# Changing a minibinder against the S23 ribosomal protein

The target was the S23 ribosomal protein from Cyanobacteriota.

Target sequence: MSYREQFIWKNRIALAIQCYQLTEHFPKSELYGLTSQIRSSCVSVPSNIAEGYGRKTKTEYIQFLHIALGSLRELDTQLIIAKEVKLANQELFIPVMGEVDRLQGILVSTLQKMKT

Starting binder sequence: MTVKQAERRLRRAARRLNRAKDKVEEKVAPDDEDDDDIEFAAAFNPEVQKAAKEFVEALQEFQDVADEELRR

The predicted pose of the binder on its target:
């Protein structure tokens, strides 16, 4: 991770914590719906990145980054839906969705470079 | 264990992981133009691997504690 991207990448648990804080505002009718789905997706992102660090080969590392990117794209869709149906105050979604966009860009760029 | 306690443990594990990665990145950081080499070099470092395992465990514990609290 470059010094220029250090803050964004090193705060990858911030996304998971922000999603947990955001979903506390959701109605209890979503407990087993979007609340559960968002919490599962947002934890899967940092979990799979960290699992990649435990691997023996570059190919396995890349596979875990792809899984993390997939989870991040799921999270983005879930947040868009939750925002559209107004499950919480609209301002609460702005920083979380901004972080999702930043992390997607970093993962895509990293994976594109590592294919070579 | 409370949600706040689990969050503190998670944040500590995250800081340890970031610090372990910083040590690896400092050894290769003279080339500021290649983020991918820095990230890949961190993946094979034993201290990074140990800190990553502890981070995953702390993250799972946080998820379990926080989800249980929400369901009360």
């Amino acid at each position: 991770m470059s010094y220029r991207e250090q803050f964004i990448w090193k705060n990858r648990i911030a996304l998971a914590i922000q999603c947990y804080q955001l979903t506390e505002h959701f109605p209890k009718s979503e407990l087993y719906g979007l609340t559960s789905q968002i919490r599962s997706s947002c934890v899967s992102v940092p979990s799979n990145i960290a699992e990649g660090y435990g691997r023996k080969t570059k190919t396995e590392y890349i596979q875990f980054l792809h899984i993390a990117l997939g989870s991040l794209r799921e999270l983005d869709t879930q947040l868009i839906i939750a925002k559209e149906v107004k499950l919480a105050n609209q301002e609460l979604f702005i920083p979380v969705m901004g972080e999702v966009d930043r992390l997607q860009g970093i993962l895509v760029s990293t994976l594109q470079k590592m294919k070579t | 264990m409370t949600v706040k306690q689990a969050e503190r443990r998670l944040r500590r594990a995250a800081r340890r992981l970031n610090r372990a990665k910083d040590k690896v990145e400092e050894k290769v950081a003279p080339d500021d133009e290649d983020d991918d080499d820095i990230e890949f070099a961190a993946a094979f470092n034993p201290e990074v691997q140990k800190a990553a395992k502890e981070f995953v465990e702390a993250l799972q514990e946080f998820q379990d504690v926080a989800d249980e609290e929400l369901r009360r």

All structures and binding outcomes here were predicted by computer, not measured.

## Round 1

A66D, in the binder's third helix, was predicted to weaken binding greatly. Ala66 had rested against the target's Tyr20, and with aspartate there the binder could not be placed reliably. Pressing a carboxylate against that ring was probably costly. The starting design was kept.

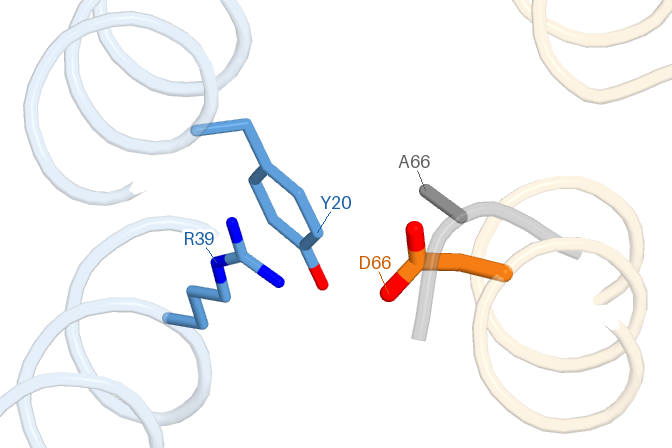
A66D beside target Tyr20 and Arg39, with the old side chain gray, the new one orange and target residues blue. The close-ups each come from a single predicted structure, whose polar contacts are dashed; the description keeps to bonds found in a majority of the models.

## Round 2

Together, E7K, Q49E, R71Q and R72W were predicted to impair binding and were dropped. The binder's Glu7 and Arg71 had touched target Ile17 and Leu31, while its Gln49 had hydrogen-bonded to the backbone of target Tyr53. No dependable complex emerged to show which change mattered.

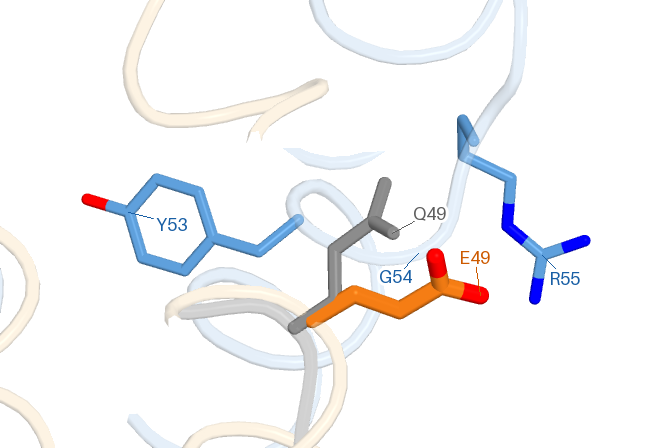
Q49E with target Tyr53, Gly54 and Arg55.

## Round 3

K21R, E25R and R71Q were predicted to weaken binding. The binder's Arg21 preserved a hydrogen bond to target Tyr53, and its Arg25 formed a salt bridge with target Glu5, but its Gln71 only grazed target Leu31, where arginine had packed. Despite the added salt bridge, the set was discarded.

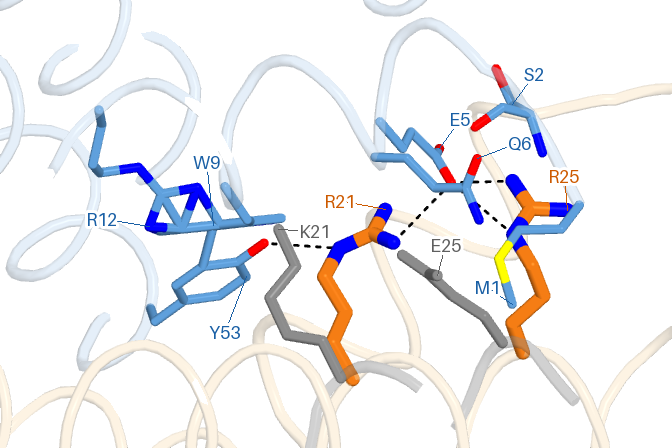
K21R and E25R with target Met1, Glu5, Arg12 and Tyr53.

## Round 4

Combining D35N, F40S, V56I and F62I was predicted to impair binding severely, and the starting design stood. No reliable complex was obtained. The set removed binder rings that had lain against the target's Lys58, Met114 and Tyr20, so lost aromatic packing was a plausible cause.

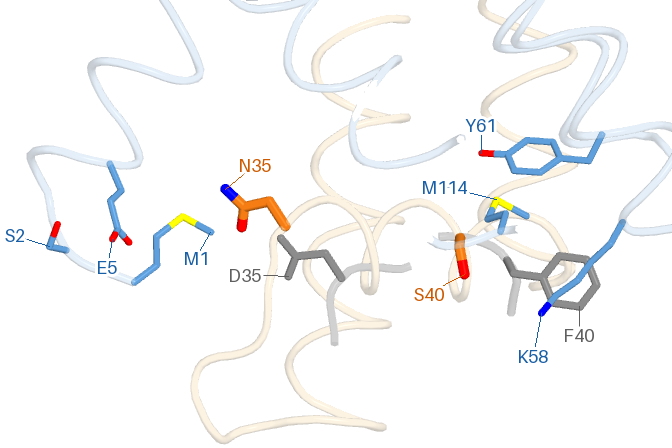
D35N and F40S near target Ser2, Lys58, Tyr61 and Met114.

## Round 5

V48W, F55W and D67Y were predicted to weaken binding sharply and were not kept. The binder's placement became uncertain. Its Val48 had met target Tyr53, and its Phe55 had sat among target Ile13, Pro46 and Ala50, where tryptophans may have been too bulky. Replacing binder Asp67 also removed the charge paired with target Arg39.

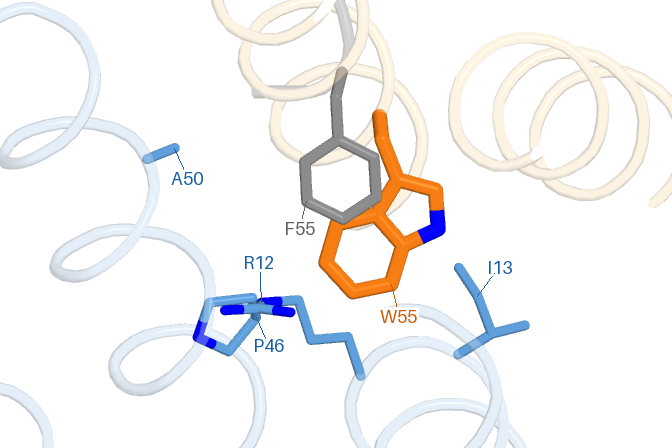
F55W among target Arg12, Ile13, Pro46 and Ala50.

## Round 6

The set N18H, F55W, L59N and R71Y was predicted to impair binding, gave no trustworthy complex and was dropped. Binder Leu59 had covered target Val43, Pro46 and Ser47, a largely nonpolar patch that probably suited asparagine poorly. F55W again came with other changes, leaving its own effect unknown.

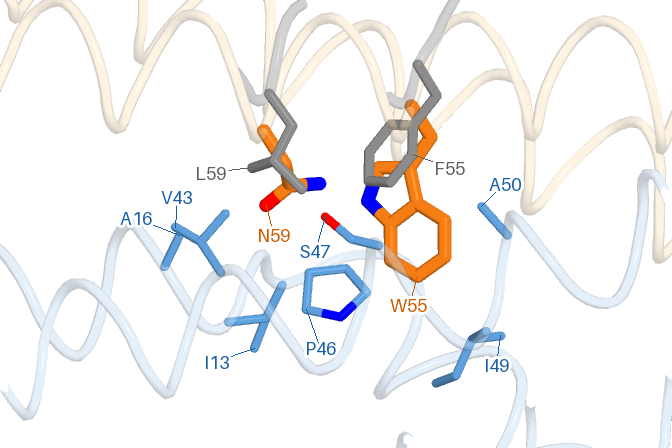
F55W and L59N with target Ile13, Val43, Pro46, Ser47 and Ala50.

## Round 7

On its own, F40W in the second helix was predicted to strengthen binding. Phenylalanine had contacted the target's Lys58 and Met114, whereas tryptophan lay against its Thr57 and Lys58. The broader ring may have covered the nonpolar parts of those side chains better. This became the best design so far.

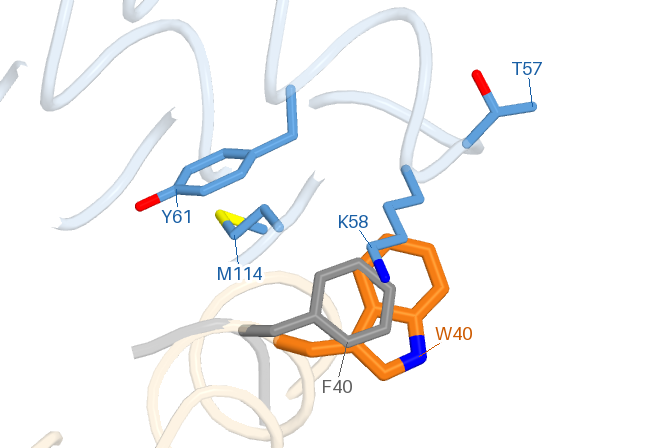
F40W with target Thr57, Lys58, Tyr61 and Met114.

## Round 8

Added to the Trp40 design, E7R, K21R, E33L and A52L were predicted to weaken binding greatly and were set aside. No convincing arrangement was found. Leucine may have crowded the spot where binder Ala52 met target Ala50 and Tyr53, and the added positive charge may have suited this basic surface poorly.

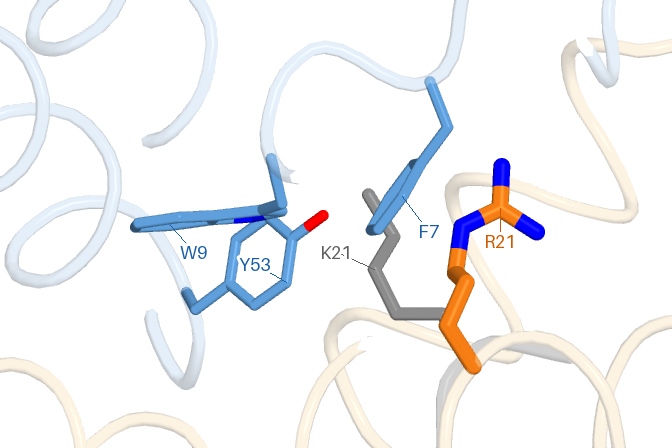
K21R beside target Phe7, Trp9 and Tyr53.

## Round 9

L70H, near the end of the third helix, was predicted to impair binding. Histidine kept leucine's contact with target Leu31 and also reached target Arg39. A polar ring was probably a poorer partner for that leucine despite the extra contact, and the binder retained Leu70.

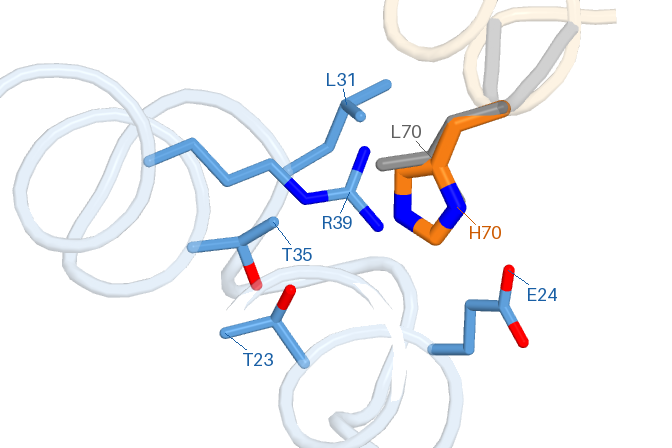
L70H with target Leu31, Thr35 and Arg39.

## Round 10

E33D, A52V and L70G were predicted to weaken binding substantially, left the complex unresolved and were discarded. Glycine removed the side chain that had met target Leu31 and may have loosened the helix. Branched valine may also have fitted poorly against target Ala50 and Tyr53.

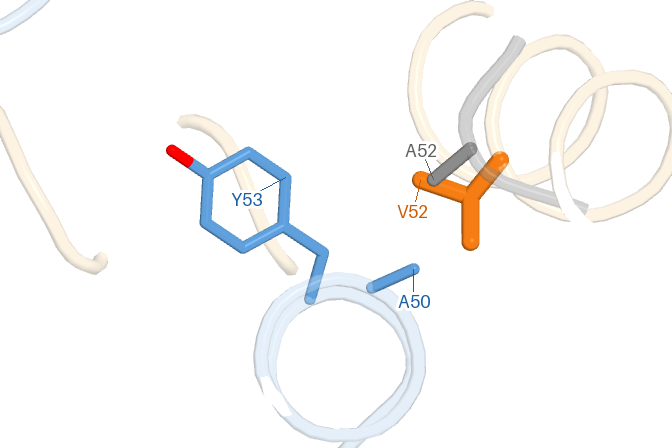
A52V beside target Ala50 and Tyr53.

## Round 11

K21Y, D36E, I38F and V56I were predicted to leave binding about the same. The binder's Tyr21 maintained the hydrogen bond to target Tyr53, its Glu36 bonded to target Thr116, and its Phe38 and Ile56 found packing partners. Elsewhere, binder Leu17 and Asp67 lost packing against target Tyr53 and Tyr20. Gains and losses may have cancelled, and the set was not adopted.

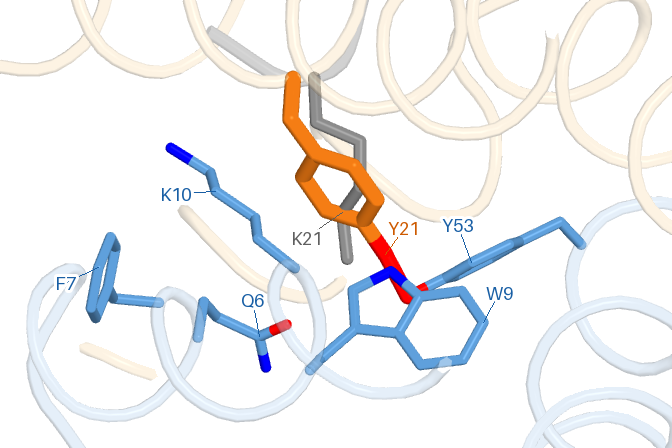
K21Y with target Trp9, Lys10 and Tyr53.

## Round 12

As a group, L17S, V48D, L59I and L70I were predicted to impair binding severely and were dropped. The binder's Leu17 and Val48 had both leaned on target Tyr53, so polar replacements probably stripped hydrophobic cover from that ring. There was no reliable structure to confirm this.

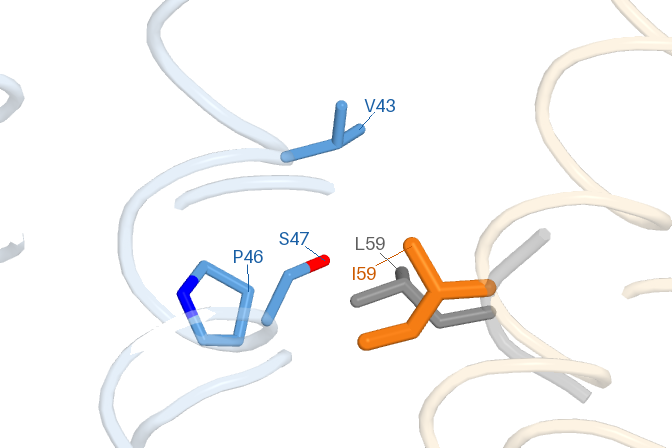
L59I with target Val43, Pro46 and Ser47.

## Round 13

L17A alone, in the first helix, was predicted to weaken binding greatly. Alanine touched target Trp9 instead of Tyr53, and the salt bridge between binder Asp22 and target Lys10 disappeared. Leucine's reach apparently helped seat this helix, and it stayed.

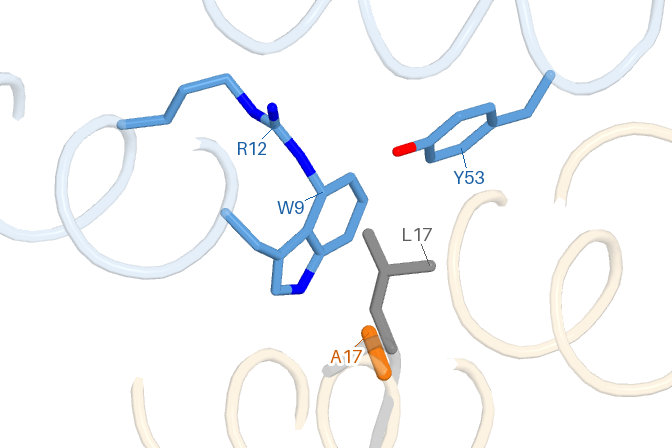
L17A with target Trp9, Arg12 and Tyr53.

## Round 14

E7D, D22L and D35Y were predicted to impair binding and were not retained. The new tyrosine contacted target Tyr3, Thr110 and Lys113, but the salt bridges from binder Asp22 and Asp35 to target Lys10 and Arg4 were gone. The binder's shorter Asp7 also scarcely reached target Ile17. These losses seemed to outweigh the new packing.

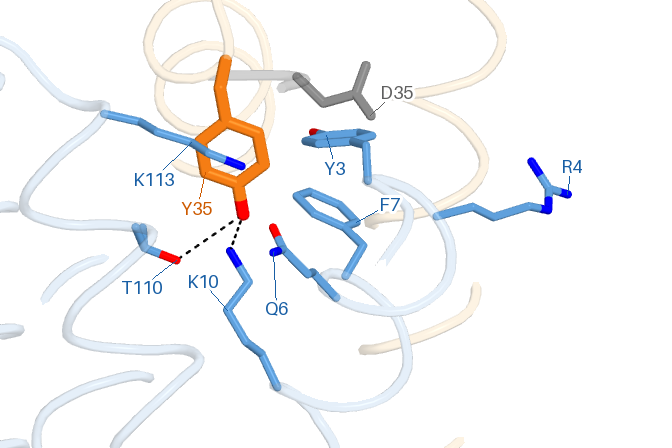
D35Y near target Tyr3, Arg4, Thr110 and Lys113.

## Round 15

In the second helix, E39P was predicted to weaken binding. Glutamate had hydrogen-bonded to target Tyr61 and lain against its Trp9, Tyr61 and Met114, while proline kept only the Tyr61 packing. Binder Lys21 and Gln49 also lost hydrogen bonds to target Tyr53, perhaps because proline distorted the helix and shifted the fit. The glutamate stayed.

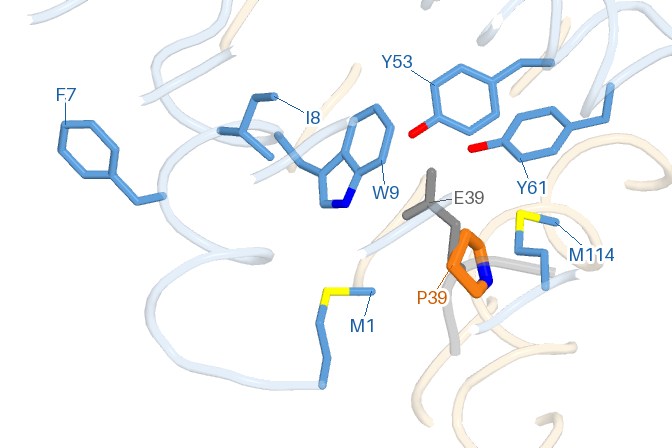
E39P with target Trp9, Tyr53, Tyr61 and Met114.

## Round 16

A14N, Q49I and F62W were predicted to improve binding and joined F40W in the best design so far. The binder's Trp62 spanned target Ala16, Ile17 and Tyr20, where phenylalanine had met only Tyr20. Its Asn14 stayed against target Ile13 and added hydrogen bonds to target Arg12 and the Lys10 backbone. Its Ile49 gave up a bond to the target Tyr53 backbone. Wider aromatic cover and the new polar contacts could both have contributed.

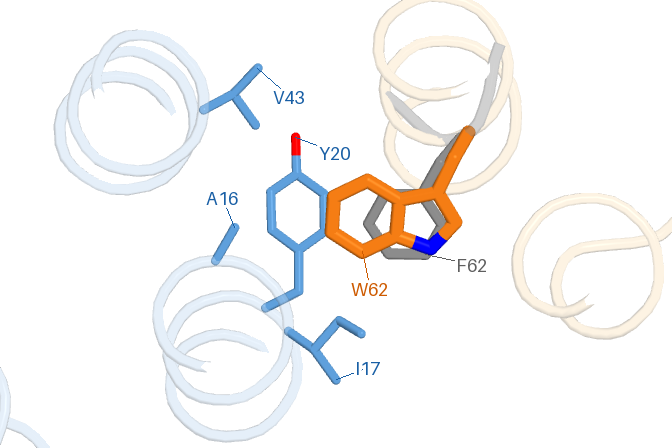
F62W with target Ala16, Ile17, Tyr20 and Val43.

## Round 17

Made together, K21E, D37M, A42V and Q60H were predicted to strengthen binding, and all were carried forward. Binder Lys21 had sat near the like-charged target Arg12, whereas glutamate formed salt bridges with target Arg4 and Arg12 and still bonded to Tyr53. The binder's Val42 gained packing against target Tyr53, its His60 hydrogen-bonded to target Ser47, and its Met37 made no lasting contact. Charge reversal was a plausible contributor but was not tested alone.

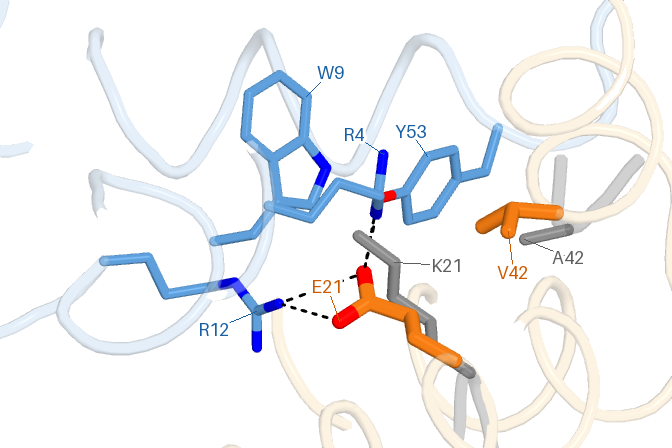
K21E and A42V with target Arg4, Trp9, Arg12 and Tyr53.

## Round 18

W62L was predicted to impair binding severely. Leucine made no consistent contact where tryptophan had covered target Ala16, Ile17 and Tyr20, and binder Asp67 lost its hold on target Tyr20 and Arg39. The large ring appeared to anchor this end of the third helix and was kept.

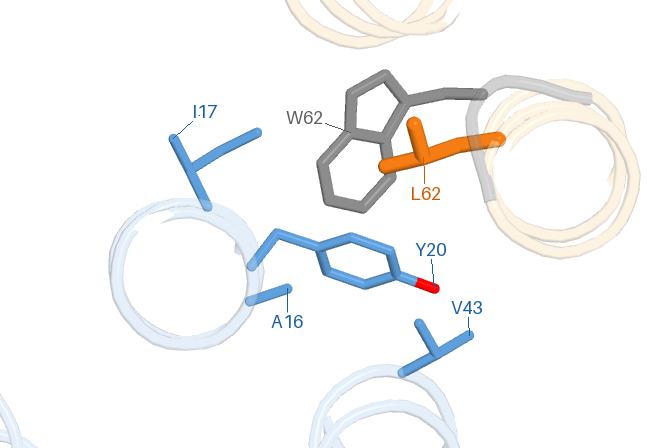
W62L with target Ala16, Ile17, Tyr20 and Val43.

## Round 19

With E25Q, predicted binding was essentially unchanged. Glutamine still lay against target Arg4 but lacked glutamate's salt bridge. That bridge may have been dispensable because binder Glu21 also paired with the same arginine. The change was not adopted.

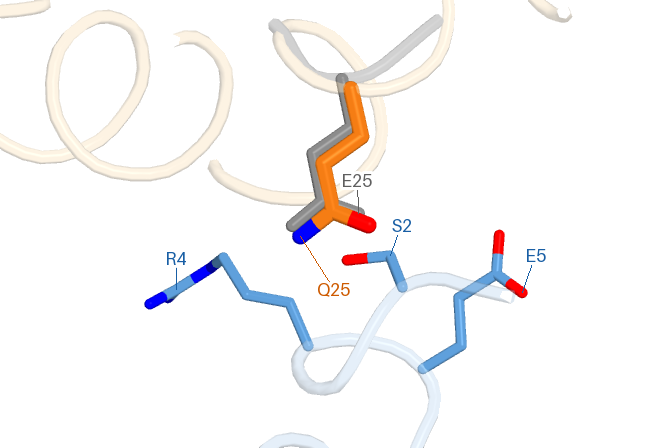
E25Q near target Ser2, Arg4 and Glu5.

## The final design

The overall best design came from round 17 and carried A14N, K21E, D37M, F40W, A42V, Q49I, Q60H and F62W. It was predicted to bind far better than the starting design, through a confidently modelled interface.

Final binder sequence: MTVKQAERRLRRANRRLNRAEDKVEEKVAPDDEDDDMIEWAVAFNPEVIKAAKEFVEALHEWQDVADEELRR

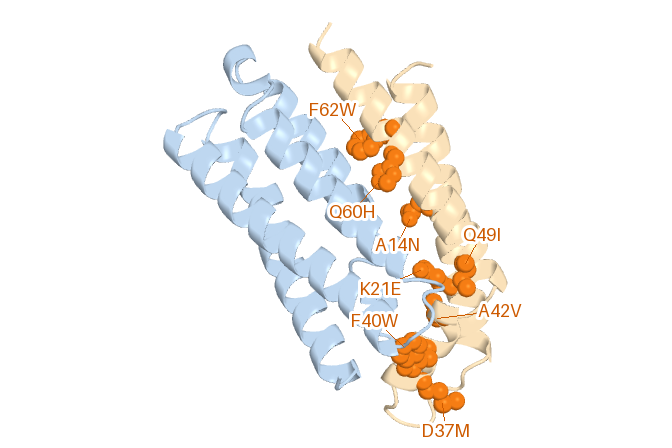
The whole final complex, with the target pale blue, the binder pale orange and side chains that differ from the start as orange spheres.

## What this target wants from a binder

The predictions favored large aromatic side chains at binder position 40, beside target Lys58, and position 62, over target Ala16, Ile17 and Tyr20. They also favored leucine at binder positions 17 and 70, against target Tyr53 and Leu31, and alanine over aspartate at position 66. Each preference was supported by a change made alone.

Grouped changes and modelled contacts gave less direct support for compact nonpolar residues at binder positions 42, 48 and 52 around target Tyr53, and for binder Phe55 and Leu59 around target Pro46. The target's basic Arg4, Lys10, Arg12, Arg39 and Lys113 were matched by acids at binder positions 21, 22, 35, 39 and 67, with binder Asn14 and His60 adding hydrogen bonds. The charge at binder position 25 appeared optional.

The predictions argued against shrinking the binder's anchors at 17 and 62, or placing proline at 39, aspartate at 66 or histidine at 70. More tentatively, they disfavored arginine at 21, extra bulk at 52 and 55, and polar residues in the hydrophobic contacts at 48 and 59.